# Minibinder design against an SRPBCC domain-containing protein

Target sequence: MPRPFWSSGIASGPGSESPSPPPPPPPPTRSERVLGHRLTSEIEIEAEAERVWAILTDFGAYPEWNPFVRAIEGALAPGARLAVLLQPSGTRAMAFRPTLQVVEAPRELRWLGRVLMPGIFDGEHRFVIEVLGAGRLRFEQSERFSGILVPFMRRSLDRDARRGFAEMNAALKARAEGGAGTA

Starting binder: MTVTITKTKTVRGRFLVYIYTYSDDDDPEPKPAIVYYDRNDPPNDENDRQMRRLIRALAAAQRRRRRQ

Structure prediction before any mutation:
């Protein structure tokens, strides 16, 4: 599976000069996201990374602000099994039980959901916070779908999940910047 | 608030499909929440309690938004 576009910061280590950090990789184009069975979205938020992280990881508050991940429960620890109630706008709510894989405060939260057995339908969901400057960050939400059922579901996944990502991103921005979540 | 939850199940190929239908006294229209399980690894009582907790939390938040 391709690596996330921003996580390619391996071993181009510092020289004897004060190095600029490497630029993030460009986001995938719309065509690449669809063809690679990968959906990604991003939004810029004027807040500190720790503020956004606190909102993102306060699972008990999700029903108050999150129009997409409508409810979530579980320990904030790698290996923990979460319970998630997902409801893209205009769809039925669906529940699943992903496993947290990465909890790197204040930067990355990632989980893996699986239906039946590996290779049938897997979804890897990532939230990434990239600091752009003082009080400014980029929030990325992405999902990588894999398994033999994915080709039969691509059109609905693209439509419903993309909308859900965008609605969640906007609600997180509003909450982080000091407003109430958008209704 | 009183949240009413009913649970039905059906078998669809290799899946157990559980539908939790919920409503509350402020919004009595039934709403579905759907869960798929492996037929050979059915859910246990803790899975059911967890689903009911999630549904109640969502229903409570939806009620607060309707009353604003």

All structures and effects on binding described here were computed, not measured in experiments.

## R14L and N47G

With R14L and N47G, the modelled interaction became far weaker. Binder Arg14 had only grazed target Leu116 and Met117, and Asn47 had grazed target Arg97. The variant had no reliable pose, a loss these marginal contacts did not explain.

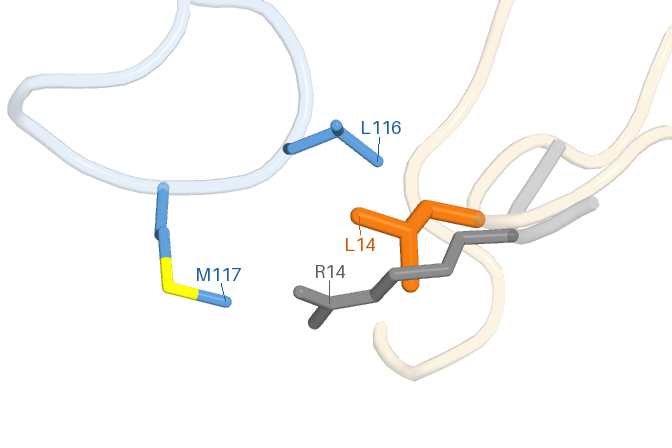
R14L beside target Leu116 and Met117, with the old side chain gray, the new one orange and target residues blue. Throughout, dashed lines are the polar contacts of just the one model drawn; only those that persist from model to model count as bonds in the text.

## A33L and A57S

A33L with A57S was less likely to bind, by the model. Leu33 packed against target Leu85 and Ala93, which alanine had hardly reached, while position 57 still just brushed target Pro63. Losses elsewhere may have outweighed this: binder Tyr36 left target Met94, and binder Gln50 lost its hydrogen bond to Glu73.

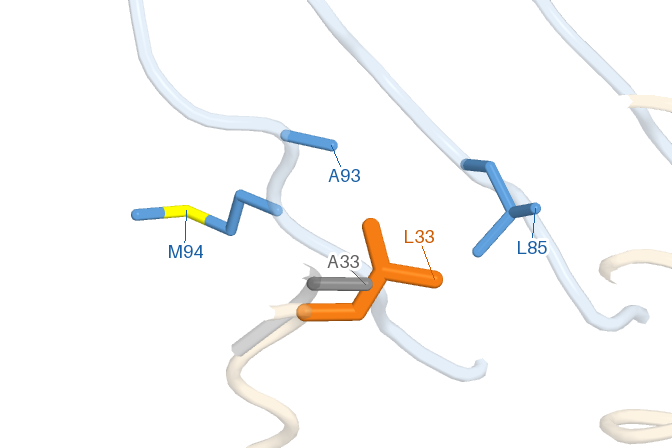
A33L with target Leu85, Ala93 and Met94.

## Q50H and R64Q

Q50H and R64Q greatly weakened the modelled interaction, leaving no dependable pose. Binder Gln50 had hydrogen-bonded to target Glu73 and packed against Ala83, while Arg64 had formed a salt bridge with target Glu64. Neutral glutamine cannot supply that charge pairing, though either mutation could have been responsible.

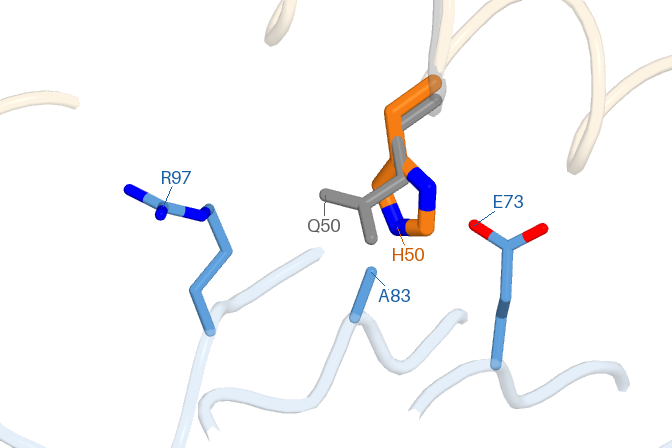
Q50H, overlaid on the earlier pose, with target Glu73, Ala83 and Arg97.

## F15Y, P32L, L54K and L58F

The variant combining F15Y, P32L, L54K and L58F was far less likely to bind, by the model, and could not be placed confidently. Binder Phe15 had rested against target Leu116, Pro32 against Arg92, Leu54 against Ala71, Ile72, Glu73 and Ala83, and Leu58 against Arg70 and Leu85. Long, charged lysine may have suited its largely nonpolar site poorly.

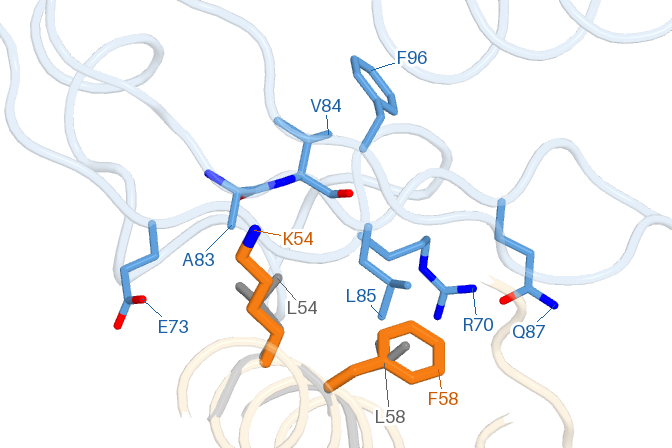
L54K and L58F, overlaid on the earlier pose, with target Arg70, Glu73, Ala83 and Leu85.

## R14I and N47D

R14I with N47D made the modelled interaction much weaker. No trustworthy pose emerged, although aspartate might have complemented target Arg97. Again, the faint original contacts offered no explanation.

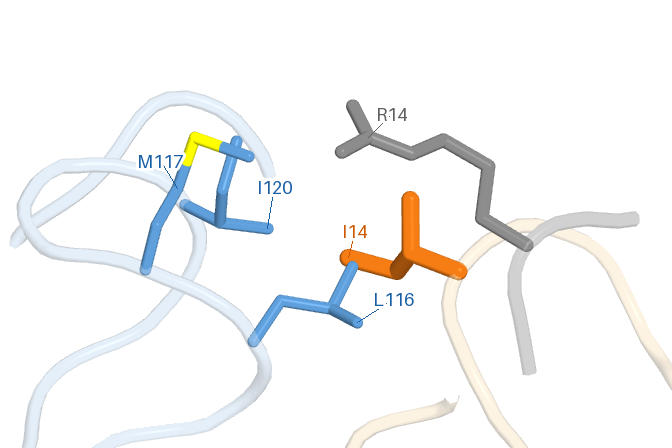
R14I, overlaid on the earlier pose, with target Leu116, Met117 and Ile120.

## L58W and A61R

After L58W and A61R, binding was much less likely, by the model, and the pose was uncertain. Binder Leu58 had lain against target Arg70 and Leu85, and Ala61 against Pro63. The larger replacements may have crowded this face of the helix.

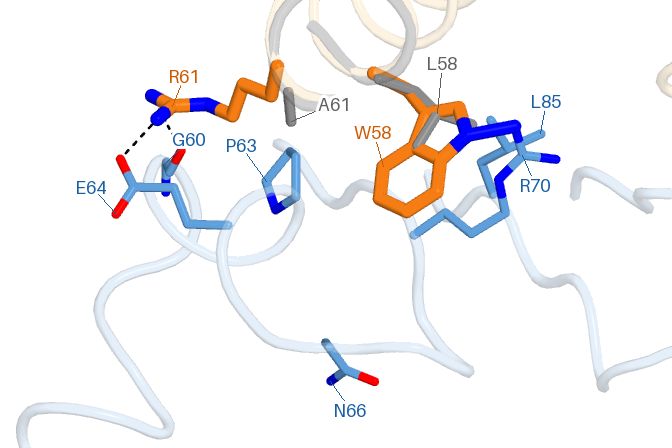
L58W and A61R with target Pro63, Glu64, Arg70 and Leu85.

## Q50N and Q62R

The modelled interaction weakened sharply with Q50N and Q62R, and no convincing pose remained. Asparagine may have been too short for binder Gln50's hydrogen bond to target Glu73. Gln62 had skimmed target Arg70, which could repel an arginine.

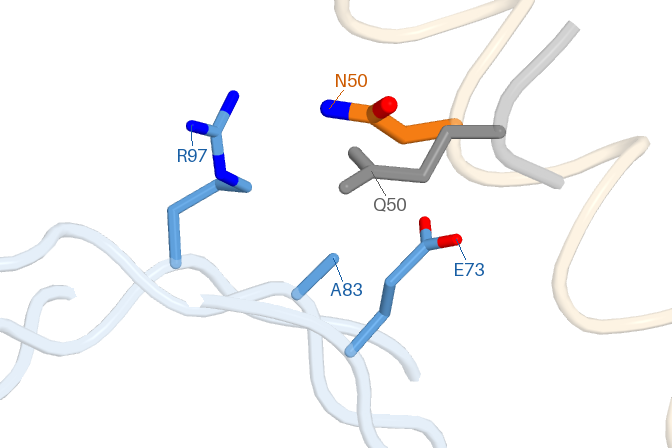
Q50N with target Glu73, Ala83 and Arg97.

## Y36P and R65K

Y36P and R65K strengthened the modelled interaction, giving the best design so far. In the binder's third strand, Pro36 gave up tyrosine's packing on target Met94 and only brushed Ala95. In the helix, Lys65 lost arginine's faint contacts with target Pro63 and Glu64. The benefit may have come indirectly, as binder Arg14 now packed against target Leu116, Ile34 against Met94, and Tyr37 against Arg97.

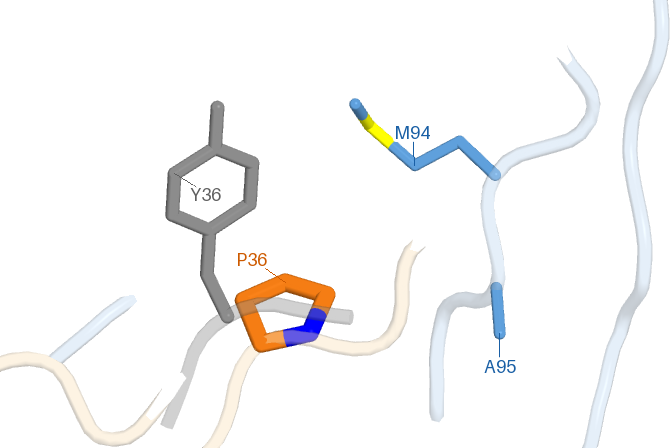
Y36P with target Met94 and Ala95.

## L54W and A57S

Adding L54W and A57S left the binder far less likely to bind, by the model, with no settled pose. Binder Leu54 had nestled against target Ala71, Ile72 and Ala83, where tryptophan was probably too bulky. Ala57 had scarcely met target Pro63, but serine, a poorer helix former, may also have contributed.

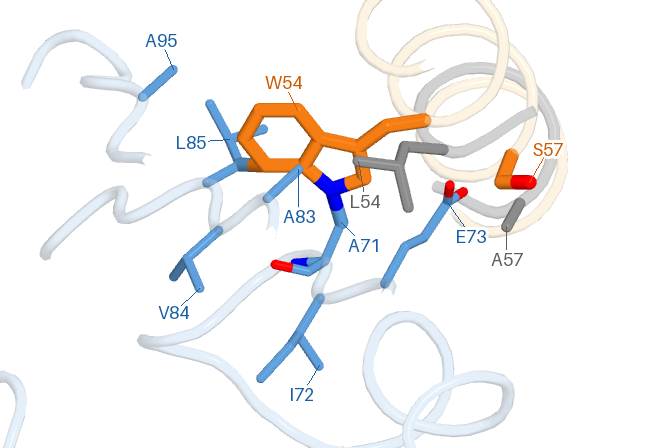
L54W and A57S with target Ala71, Ile72, Ala83 and Leu85.

## I34P and Q50L

I34P and Q50L produced a far weaker modelled interaction and no reliable pose. Binder Ile34 had packed against target Arg92 and Met94 and made backbone hydrogen bonds with Ala93 and Ala95. Proline lacks a backbone NH and probably disrupted this strand pairing. Leucine also removed the polar tip of binder Gln50, which had lain against target Glu73 and Ala83.

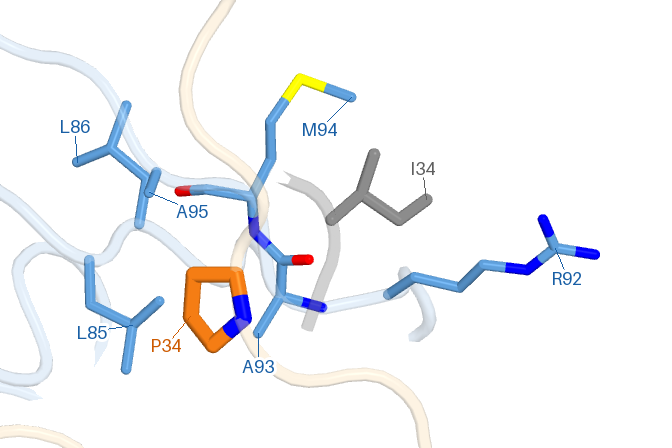
I34P, overlaid on the earlier pose, with target Arg92, Ala93, Met94 and Ala95.

## F15M and A61V

With F15M and A61V, the design was much less likely to bind, by the model. Binder position 15 shifted from target Val115 to Leu116, and Val61 reached Glu64 as well as Pro63. Binder Pro36 and Asp41 gained contacts, but Arg14 lost target Leu116, Ile34 lost Met94, and Val35 lost Ala95. Branched valine, which suits helices less than alanine, may have disturbed the fit.

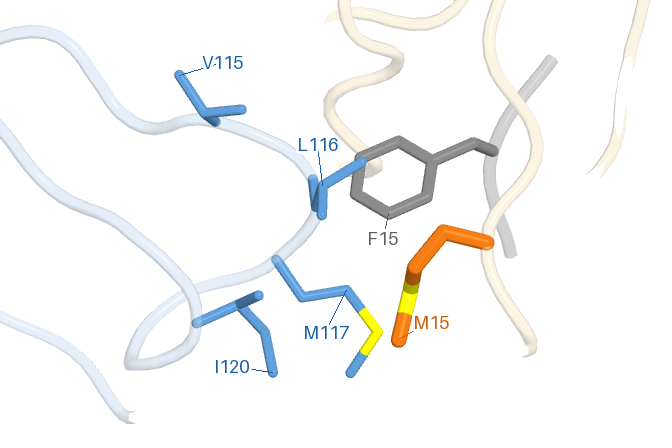
F15M with target Val115, Leu116 and Met117.

## A33V and Q62E

A33V and Q62E made binding more likely, by the model, and this variant became the best design so far. Val33, a good strand former, packed against target Leu85 and Ala93, which alanine had only skimmed. Glu62 turned a glancing contact with target Arg70 into a salt bridge. Either could have helped. Binder Pro36 also gained target Met94, Asn47 gained Arg97 and Leu54 gained Glu73, while Pro32 left Arg92.

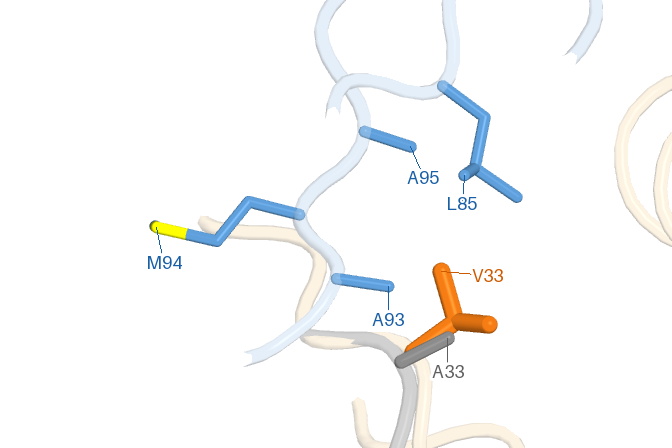
A33V with target Leu85, Ala93, Met94 and Ala95.

## N47E and L54A

N47E with L54A left the modelled interaction about the same, and neither was kept. Glu47 retained asparagine's packing on target Arg97 and added salt bridges to Arg81 and Arg97. Ala54 kept target Glu73 and Leu85 but lost Ala71, Ile72 and Ala83. Binder Gln50 gained hydrogen bonds to the target backbone, while Val33 and Leu58 left target Leu85. Polar gains may have offset lost packing.

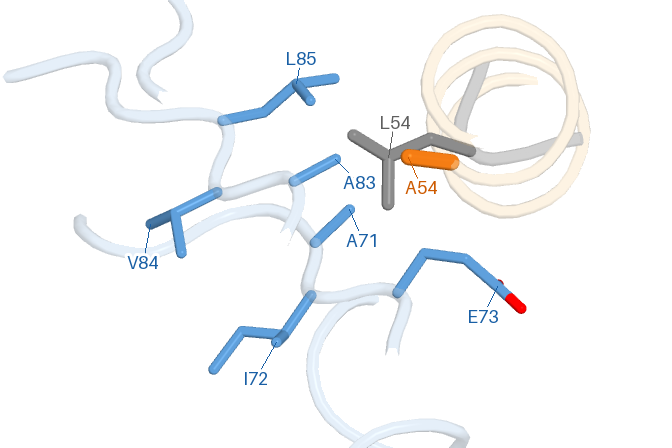
L54A with target Ala71, Ile72, Glu73, Ala83 and Leu85.

## V35A, D38P, M51A and L54A

Together, V35A, D38P, M51A and L54A gave a stronger modelled interaction and became the best design so far. Pro38 packed against target Val115 and Leu116, a nonpolar patch where aspartate had reached only Leu116. Binder positions 35 and 51 gave up their packing on target Ala95, and Ala54 retained only Glu73 and Leu85.

The smaller side chains may have let the binder settle differently. Its Val33 traded target Leu85 for Met94 and Ala95, and its Asp41 gained a backbone hydrogen bond to Arg97, although its Asn47 and Gln50 lost packing. No mutation could be credited alone.

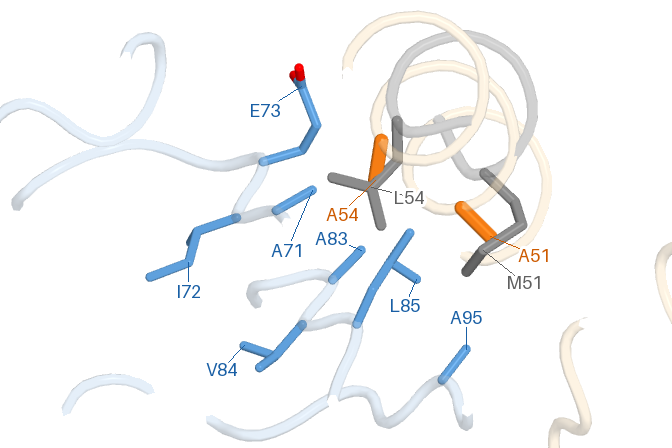
L54A and M51A with target Glu73, Ala83, Leu85 and Ala95.

## V33M and Q50E

V33M and Q50E made the variant far less likely to bind, by the model. Met33 gained target Leu85 but lost Met94. Glu50 exchanged a hydrogen bond to the target's Arg81 backbone for a salt bridge with Arg97. Binder Pro36 lost target Met94, Pro38 lost Val115, and Asp41 lost its backbone bond to Arg97, suggesting that the strand had loosened.

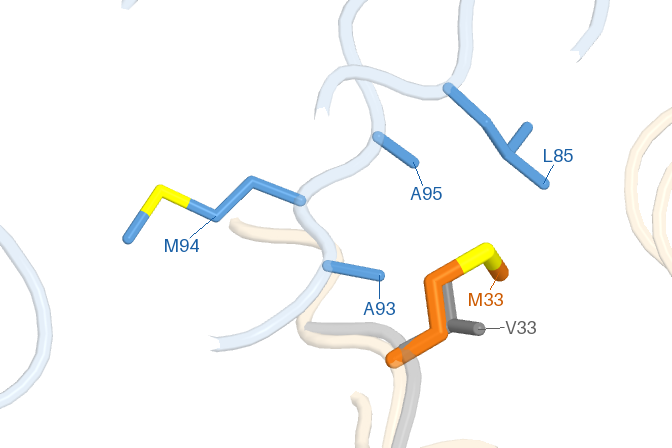
V33M with target Leu85, Ala93, Met94 and Ala95, the old binder overlaid on the new pose.

## P38T, L58W, A61W and R64Y

The modelled interaction was much weaker with P38T, L58W, A61W and R64Y. Thr38 kept proline's contacts. Trp58 extended to target Gln87 and Ala93, and Trp61 to target Glu64, but binder Tyr64 held no stable contact in place of arginine's salt bridge. That loss, or crowding by the rings, may have outweighed the added packing.

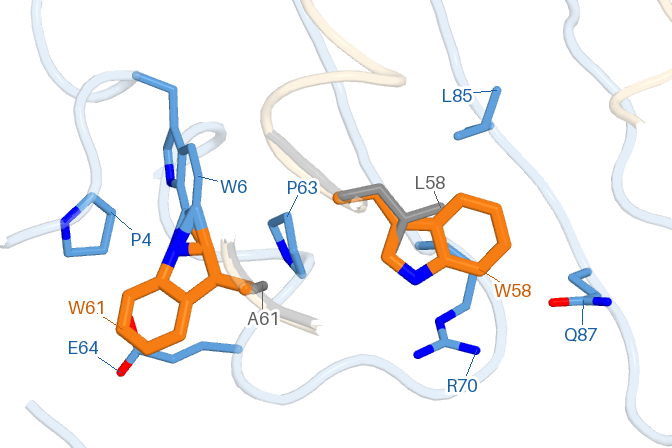
L58W and A61W with target Pro63, Glu64, Arg70, Leu85 and Gln87, the old binder overlaid on the new pose.

## F15M and K65R

After F15M and K65R, the design was about as likely to bind, by the model, and neither was retained. Binder position 15 again moved from target Val115 to Leu116. Arg65 kept lysine's hydrogen bond to the target's Pro63 backbone, but lost packing on Glu64 and approached the like-charged Arg70. Methionine's apparent tolerance here suggested that A61V had caused the earlier loss, though the surrounding sequence differed.

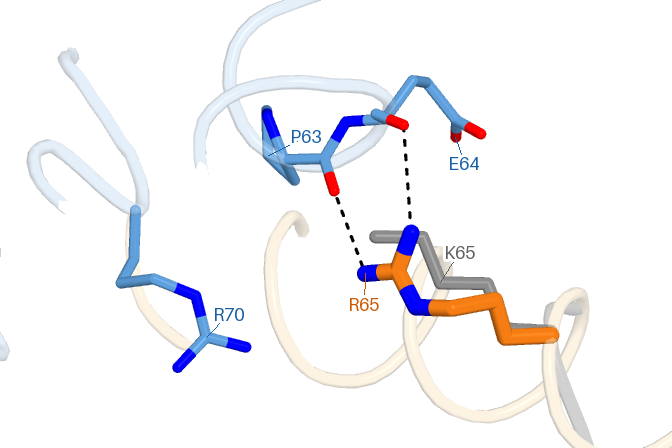
K65R with target Pro63, Glu64 and Arg70.

## Final design

The best design overall carried A33V, V35A, Y36P, D38P, M51A, L54A, Q62E and R65K. Its modelled interaction was far stronger than the starting binder's, with a confidently predicted interface.

Final sequence: MTVTITKTKTVRGRFLVYIYTYSDDDDPEPKPVIAPYPRNDPPNDENDRQARRAIRALAAAERRKRRQ

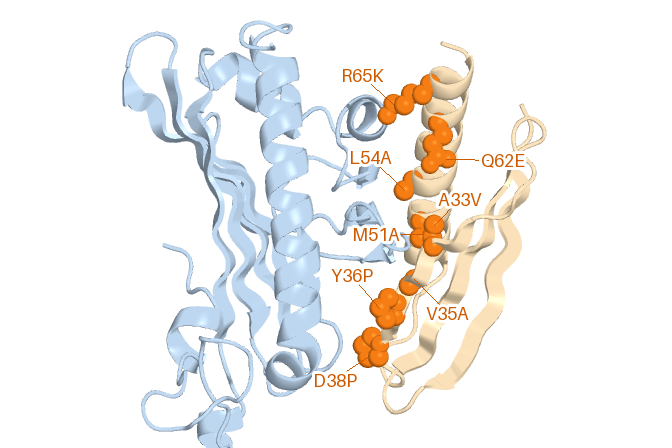
The final complex, with the target pale blue, the binder pale orange and side chains changed from the start as orange spheres.

## What this target wants

The predictions favored a binder strand pairing through Ile34 with the backbone of target Ala93 and Ala95. Compact nonpolar residues flanked it: Val33 and Pro36 against target Met94, and Pro38 joining Phe15 at the Val115–Leu116 patch. Binder Tyr37, Asp41, Pro42 and Asn47 gathered around target Arg97.

On the helix, they favored alanine at 51, 54 and 61, Leu58 against target Leu85, and Gln50 hydrogen-bonding to the target backbone. Complementary charges completed the interface, with binder Arg53, Glu62 and Arg64 meeting target Glu73, Arg70 and Glu64, respectively.

The predictions disfavored variants with proline at binder position 34, side chains longer than valine at 33, larger residues at 54, 58 or 61, serine at 57, or replacements for Arg14, Gln50 or Arg64. Because mutations always came in groups, these preferences remained inferences.